# Mutational analysis of a minibinder against a terminase small subunit

The starting design was a 71-residue helical minibinder that sat with its third helix against the target, a terminase small subunit from an unclassified Methylobacterium. Structures and binding outcomes were all computed, and none was measured.

Target sequence: MIETVNRKQVASHYGISLPTVDAWVRKGCPFVTRGSKGVEWEFDLAAVQDWAARFWARPTQVVTRTGLKSFSTTERAEVVKAFGHVARHIGTWAADMAVKAGGSIEIAYALNQMLCIRFADEAEAYLATRGVAEVDLVEMFCRREDEPDWQSAALEAGSTFDEDACEKFVAGIDWLKPSPEVLEVQAARLRERERTTILKDASHGR

Starting design: SIDIMEARRLTMKGEYEKAIREIAEGHRKGELTDETFEAMIEKTLYFMVFNDIPAEEALKIIEEIVKEYEQ

Predicted complex (target, then binder):
């Protein structure tokens, strides 16, 4: 009796890109079946909605072309491009730093992926405060062609690159779990504000 | 090389023009609200500029194509 939907249907339901659905999965969005070659992703929309209500997966507000600040249309596009300049490198920089600090290839892979996603989320949040909504920057910023040459990096470090192992490593991390190094009070206050925001956004049904 | 990157940019430009036509067609048919249409067009502009189409050129392309559908 569980009605499941595929990746495209999730994207369409929320008005987001397929790479953004993938980013949601990396951030803990539940699925019924993990996709692979010849196997479709399956999601339970009720479970996805419950996750979104708890942790945030907000539809971007519809915004007219008139900016709430003084940015012209072309200026807004250039600001997005400026964020993109950094986004193309920040994941690679993080991966390189992780390996140089003695981290495993799996750690470097995870940081490349998750920092790029996090940067896109932060850029979207900033742009929303300036009246620039309806931008799904994950698709623009988190591109496979901008990733390091993982096979070369692994070989230089004296190890092997196993993409499936790296993907499993990333999937095994609860990226939304509060850091134990952060003061309890501050982390709890942030989660409460984010939870309230997510519940409000999810109740709009996109 | 530069030639490879320029060819990729031109291919992406053609794909964006096609996307703009689909958006404009959907709007003309009443399948998109004015707000949704404007949001989808602005998102397309951001993708074009991110892929190194100059912002003023991208806006002109969008305006010319959208104008074709305003009948």
């Amino acid at each position: 009796m569980i009605e499941t939907v595929n990746r495209k249907q999730v994207a369409s339901h929320y008005g987001i890109s397929l790479p953004t659905v993938d980013a949601w999965v990396r951030k803990g969005c539940p699925f019924v079946t993990r996709g692979s070659k010849g196997v479709e992703w399956e999601f339970d929309l009720a479970a996805v909605q419950d996750w979104a209500a708890r942790f945030w997966a907000r539809p971007t507000q519809v915004v007219t072309r008139t900016g709430l600040k003084s940015f012209s249309t072309t200026e807004r596009a250039e600001v997005v491009k400026a964020f993109g300049h950094v986004a193309r490198h920040i994941g690679t920089w993080a991966a390189d730093m992780a390996v140089k600090a003695g981290g495993s290839i799996e750690i470097a892979y995870a940081l490349n992926q998750m920092l790029c996603i996090r940067f896109a989320d932060e850029a979207e949040a900033y742009l929303a405060t300036r009246g620039v909504a309806e931008v799904d920057l994950v698709e623009m910023f988190c591109r496979r062609e901008d990733e390091p040459d993982w096979q070369s990096a692994a070989l230089e470090a004296g190890s092997t690159f196993d993409e499936d192992a790296c993907e499993k490593f990333v999937a095994g991390i609860d990226w939304l779990k509060p850091s134990p190094e952060v003061l309890e009070v501050q982390a709890a206050r942030l989660r409460e504000r984010e939870r309230t925001t997510i519940l409000k956004d999810a109740s709009h049904g996109r | 090389s530069i030639d490879i990157m320029e060819a990729r940019r031109l291919t992406m430009k053609g794909e964006y023009e096609k996307a703009i036509r689909e958006i404009a067609e959907g709007h003309r048919k009443g399948e998109l609200t004015d707000e949704t249409f404007e949001a989808m067009i602005e998102k397309t502009l951001y993708f074009m500029v991110f892929n190194d189409i100059p912002a003023e050129e991208a806006l002109k392309i969008i305006e010319e194509i959208v104008k074709e559908y305003e009948q």

On binder helix 3, Leu45, Tyr46 and Val49 gathered around target Ala77, while Phe47 and Phe50 reached target Met140. Binder Glu42 and Asp52 formed salt bridges with target Arg76 and Lys81, respectively, and binder Ala55 rested on target Thr74. Each mutant was built on the best design so far, called the working design, and compared with it.

## 1. E42L/F50Y

Binder Glu42 paired with target Arg76, and Phe50 packed against target Lys81, Gly84, Arg88, Met140 and Phe141. With E42L/F50Y, the binder was predicted to rank far below the working design. No reliable pose emerged. Leucine cannot form the salt bridge, and tyrosine's hydroxyl may have fitted poorly among nonpolar groups, but the two effects could not be separated.

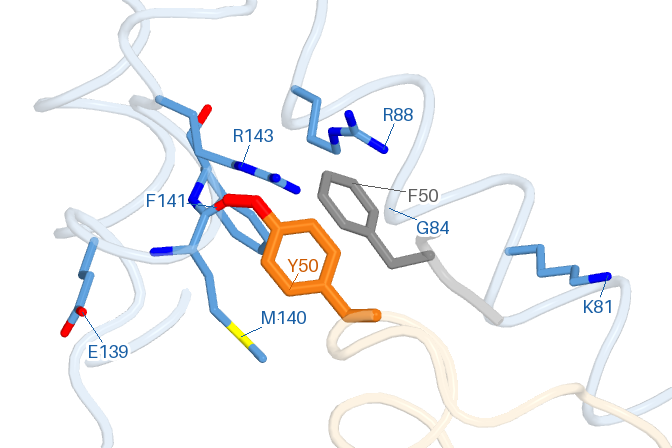
F50Y near target Lys81, Arg88, Met140 and Phe141, with the old side chain gray, the new one orange and target residues blue. Each close-up shows one of several predicted models, with close polar atoms joined by dashes; the text goes by what most predictions agree on, which may be fewer bonds.

## 2. L45P/F47H

Binder Leu45 touched target Ala77, and Phe47 touched target Met140. The predicted result of L45P/F47H was much poorer binding, with no dependable placement. Proline may have distorted helix 3, and histidine offers methionine a smaller, more polar ring.

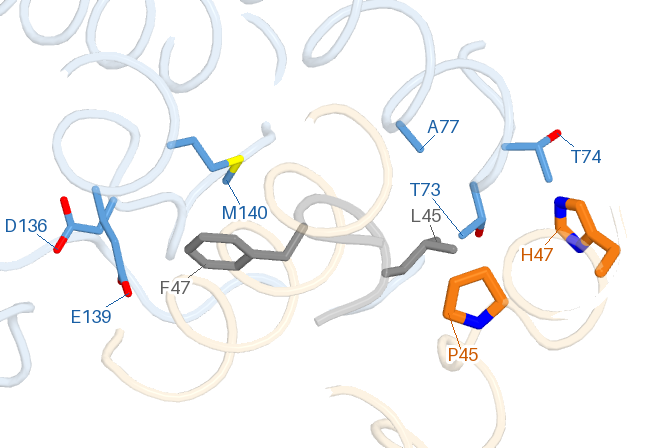
L45P/F47H overlaid on the earlier pose, near target Thr74, Ala77 and Met140.

## 3. M40L/V49I

Binder Met40 had no steady partner, whereas Val49 lay against target Ala77 and Lys81. Modelled binding deteriorated sharply with M40L/V49I, and the pose became uncertain. Both mutations were conservative, and the contacts did not explain so large a loss.

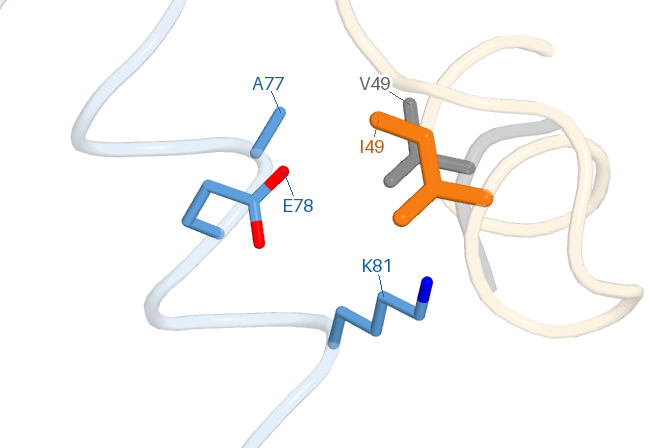
V49I beside target Ala77, Glu78 and Lys81.

## 4. A39V/K43E

Neither Ala39 nor Lys43, both on binder helix 3, made consistent contact with the target. Applied to the working design, A39V/K43E was predicted to disfavor binding. The mutant had no clear pose. Valine suits helices less well than alanine, and glutamate may have been repelled by nearby target acids, though neither explanation was tested alone.

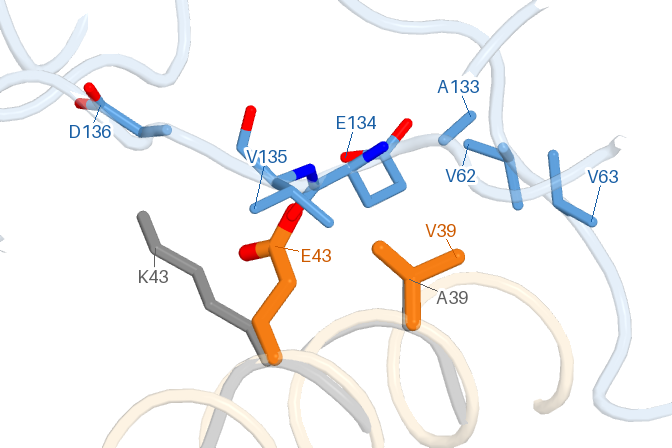
A39V/K43E overlaid on the earlier pose, near target Val62, Glu134 and Asp136.

## 5. E38D/F50I

Binder Glu38 lacked a regular partner, while Phe50 occupied the patch around target Gly84, Met140 and Phe141. The computed effect of E38D/F50I on binding was a reduction, and the binder could not be placed reliably. Isoleucine is hydrophobic but may not have matched the ring's reach and flat shape. Aspartate could also have weakened the helix.

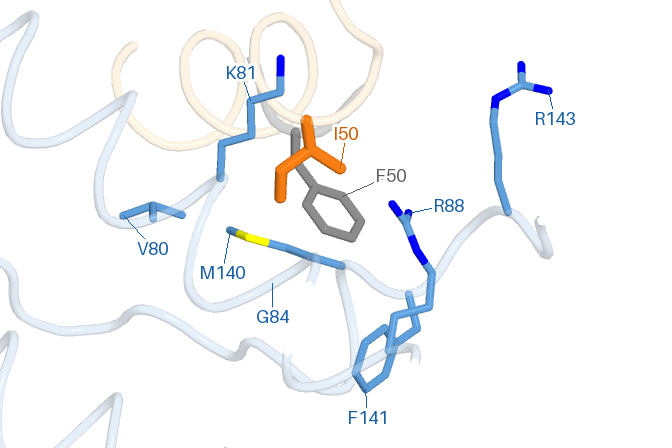
F50I among target Lys81, Gly84, Met140 and Phe141.

## 6. D52S/E56G

Binder Asp52, in the loop after helix 3, paired with target Lys81, and Glu56 on helix 4 only grazed target Thr74. With D52S/E56G, the binder likely ranked well below the working design. Its position was unresolved. Serine removed the charge facing Lys81, and glycine may have loosened helix 4.

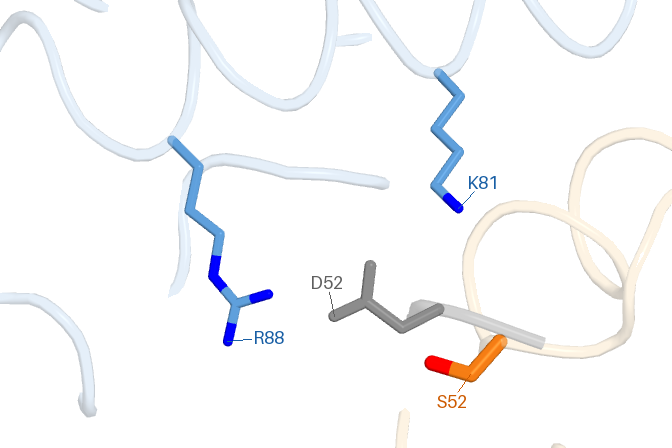
D52S near target Lys81 and Arg88.

## 7. E42R/Y46F

Binder Glu42 bridged to target Arg76, and Tyr46 packed on target Arg76, Ala77, Val80, Val132 and Val135. E42R/Y46F gave poorer predicted binding and no trustworthy pose. Replacing an ion pair with like charges was a plausible cause, although loss of the tyrosine hydroxyl may have contributed.

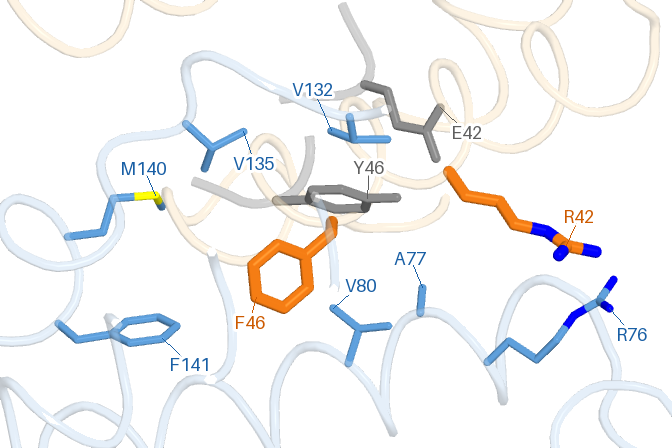
E42R/Y46F near target Arg76, Ala77, Val80 and Val135.

## 8. F50Q/E56L

Binder Phe50 lay against target Gly84, Met140, Phe141 and their neighbors, while Glu56 brushed target Thr74. Predicted binding fell steeply with F50Q/E56L, and the model settled on no firm arrangement. A flexible, polar glutamine probably could not replace the aromatic packing. Leucine's share was unknown.

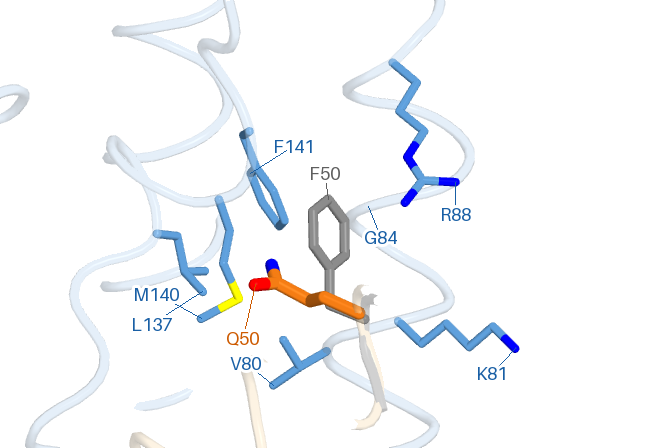
F50Q overlaid on the earlier pose, near target Gly84, Met140 and Phe141.

## 9. R8N/L45M

Binder Arg8, on helix 1, sat close to the like-charged target Arg143, and Leu45 touched target Ala77. Applied to the working design, R8N/L45M was predicted to favor binding, and both mutations were carried forward. The pose shifted, leaving Asn8 without a steady contact and Met45 packed on target Thr73 and Thr74. Relief of repulsion, the reach of methionine's flexible chain, or both may have helped.

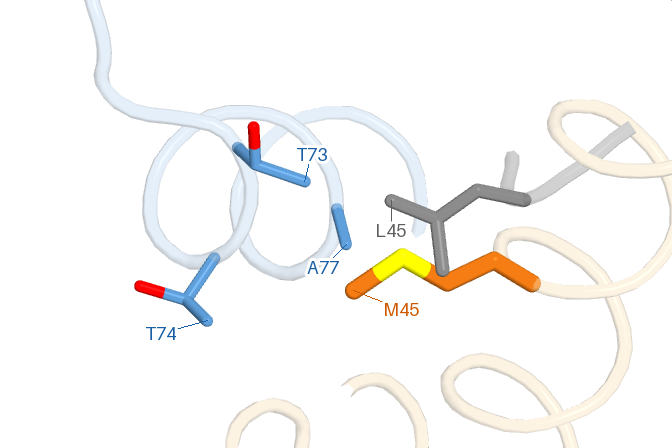
L45M beside target Thr73, Thr74 and Ala77.

## 10. K43Y/D52Y

Binder Lys43 now paired with target Glu139 and packed on target Met140, while Asp52 still paired with target Lys81. The modelled effect of K43Y/D52Y on binding was a large reduction. No convincing pose remained, plausibly because bulky, neutral rings had replaced complementary charges.

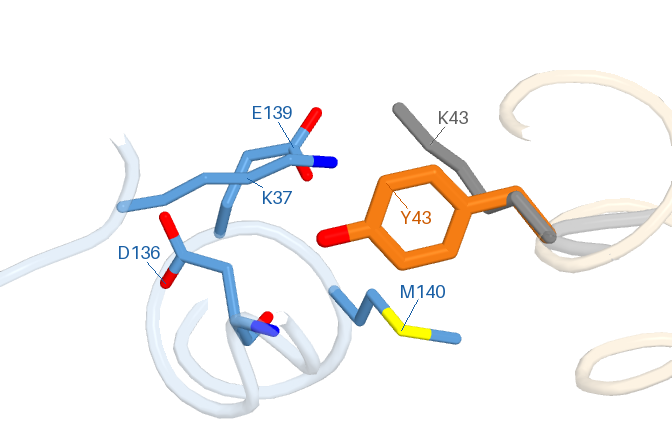
K43Y overlaid on the earlier pose, near target Asp136, Glu139 and Met140.

## 11. E42L/E56A

Binder Glu42 retained its bridge to target Arg76, and Glu56 now packed on target Thr74. With E42L/E56A, the binder was expected to rank far below the working design. It had no well-defined pose. This recurrence of E42L pointed toward the lost salt bridge, but alanine also shortened the side chain facing Thr74.

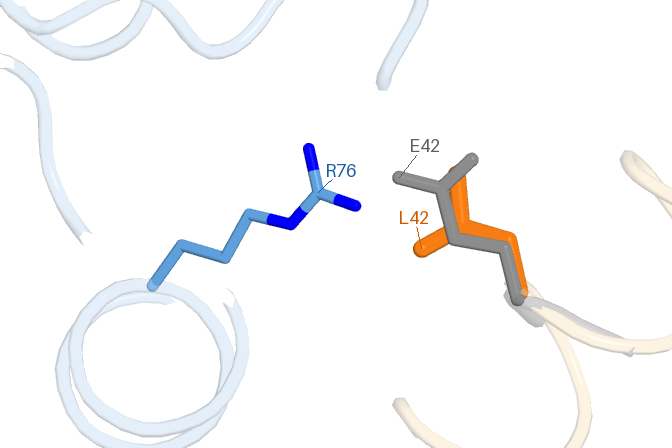
E42L overlaid on the earlier pose, beside target Arg76.

## 12. E22M/F47Y

Binder Glu22, on helix 2, had no steady target contact, and Phe47 packed on target Met140. E22M/F47Y improved predicted binding and became the working design. Tyr47 kept the Met140 packing and hydrogen-bonded to target Glu139, while Met22 found no partner.

The pose shifted again. On binder helix 1, Ile4 gained target Ala53, and Met5 gained target Tyr14 and Gln49, while binder Phe50 lost target Lys81 and His85. Adding a hydroxyl while preserving the ring was a plausible benefit, though Met22 could have acted indirectly.

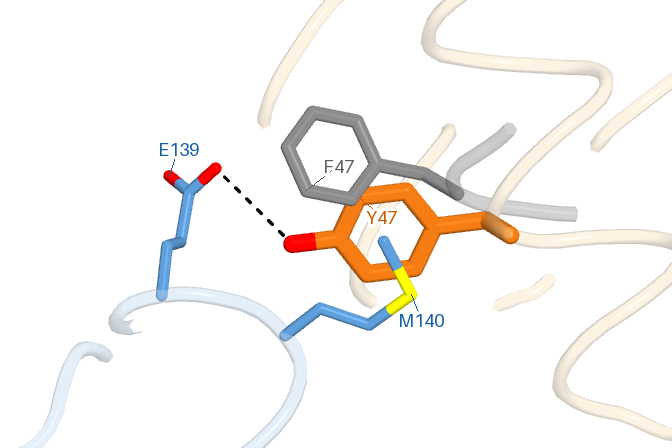
F47Y near target Glu139 and Met140, with the earlier binder overlaid on the mutant's pose.

## 13. E42F/F50E

Binder Glu42 paired with target Arg76. Phe50 packed on target Gly84, Arg88, Met140, Phe141 and Arg143, with a backbone hydrogen bond to Arg88. Computed binding deteriorated greatly with E42F/F50E, and no credible pose was found. The exchange removed a salt bridge and put a charge where a ring had packed, a cost the nearby arginines apparently did not offset.

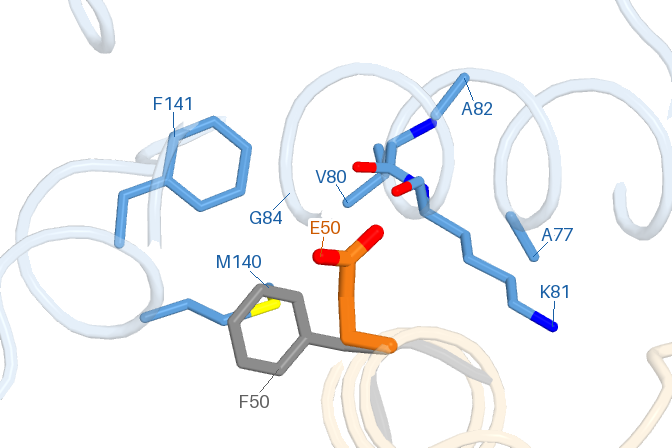
F50E overlaid on the earlier pose, near target Lys81, Gly84, Met140 and Phe141.

## 14. Y46R/D52P

Binder Tyr46 rested on target Arg76 and Ala77, and Asp52 bridged to target Lys81. Applied to the working design, Y46R/D52P was predicted to disfavor binding strongly. Placement was unreliable. The new arginine may have repelled Arg76, while proline removed the loop's acid and constrained its backbone.

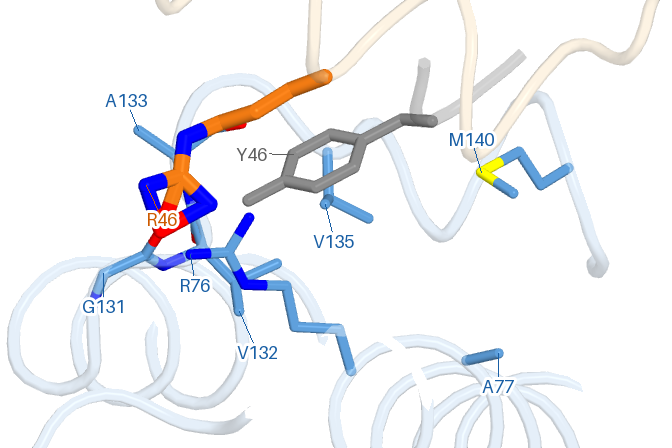
Y46R near target Arg76, Ala77, Val132 and Val135.

## 15. E42W/Y47K

Binder Glu42 engaged target Arg76, while Tyr47 hydrogen-bonded to target Glu139 and packed on target Met140. The predicted effect of E42W/Y47K was a large reduction in binding, with the pose left in doubt. Tryptophan could not supply the ion pair. Lysine might have complemented Glu139, but lacked a ring to cover Met140.

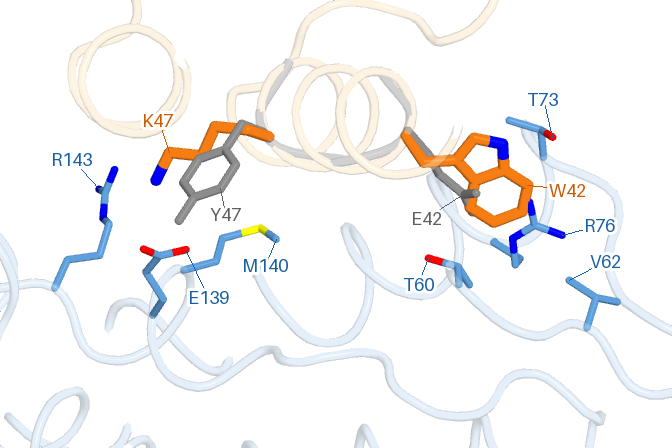
E42W/Y47K overlaid on the earlier pose, near target Arg76, Glu139 and Met140.

## 16. N8R/T36E

By this point, binder Asn8 packed on target Trp56 and hydrogen-bonded to target Glu139. Binder Thr36 packed on target Ala57 and hydrogen-bonded to its backbone. With N8R/T36E, the binder was predicted to rank far above the working design, and both mutations were kept.

Arg8 retained Trp56, formed a salt bridge with Glu139 and hydrogen-bonded to the backbone of target Tyr14. Glu36 kept only the Ala57 packing. Binder Ile4, Thr11 and Met40 gained contact with Trp56. Binder Met5 lost it, Met12 left target Ile16, and Lys43 gave up its bridge to Glu139.

Arginine had thus returned to its original position in new surroundings. It had first faced a like charge, but after the pose shifts it reached an acid. This may explain the gain, although T36E was not tested separately.

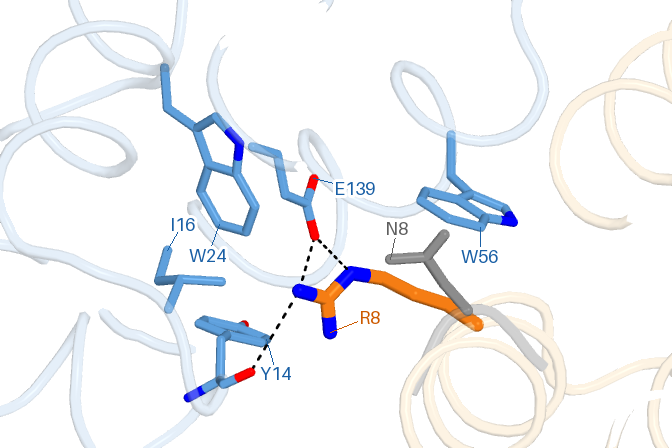
N8R among target Tyr14, Ile16, Trp24, Trp56 and Glu139.

## 17. M5R/V49T

Binder Met5 packed on target Tyr14, Gln49, Ala52 and Ala53, and Val49 on target Ala77, Glu78 and Lys81. M5R/V49T gave much poorer predicted binding. Arg5 retained only Gln49, while Thr49 packed on Ala77 and made a backbone hydrogen bond to Lys81. Binder Glu36 also lost target Ala57. The more polar side chains probably suited these packing sites less well.

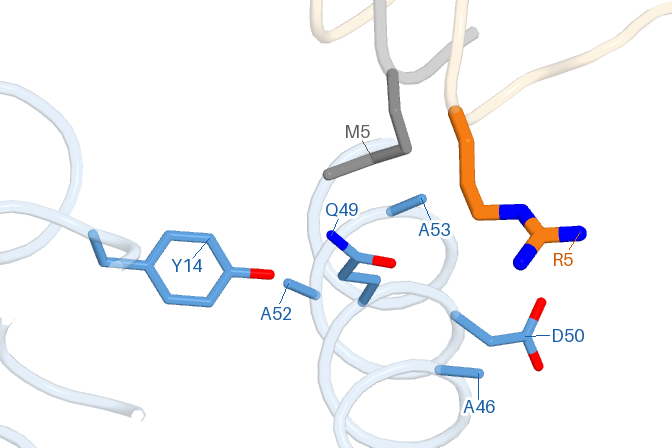
M5R near target Tyr14, Gln49, Ala52 and Ala53.

## The best design and the target's preferences

The best design was mutant 16, predicted to bind far better than the start through a confidently modelled interface. Its net mutations were E22M/T36E/L45M/F47Y.

Final design: SIDIMEARRLTMKGEYEKAIRMIAEGHRKGELTDEEFEAMIEKTMYYMVFNDIPAEEALKIIEEIVKEYEQ

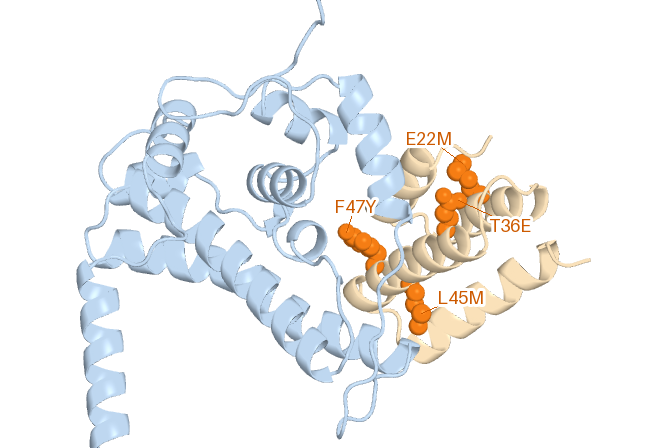
The final complex, with the target pale blue, the binder pale orange and side chains differing from the start as orange spheres.

The predictions favored hydrophobic packing along binder helix 3, bordered by complementary charges. That meant Met45 on target Thr73 and Thr74, Tyr46 and Val49 on target Ala77, and Phe50 against target Gly84, Met140 and Phe141. Binder Tyr47 supplied a ring against target Trp56 and Met140, though its earlier hydrogen bond to Glu139 was absent from the final contacts. Acids were favored at binder positions 42 and 52, facing target Arg76 and Lys81.

On binder helix 1, the models favored nonpolar Ile4 and Met5 around target Ala53, and Arg8 once it could reach target Glu139. Target Trp56 was a shared packing surface for binder helices 1 and 3.

Because mutations came in pairs, individual preferences remained inferences. The predictions argued against removing either acid, replacing Phe50, putting proline in helix 3 or the following loop, and placing charges at the packing positions 5, 46 and 47. At position 49, they favored keeping valine over even its close relatives isoleucine and threonine.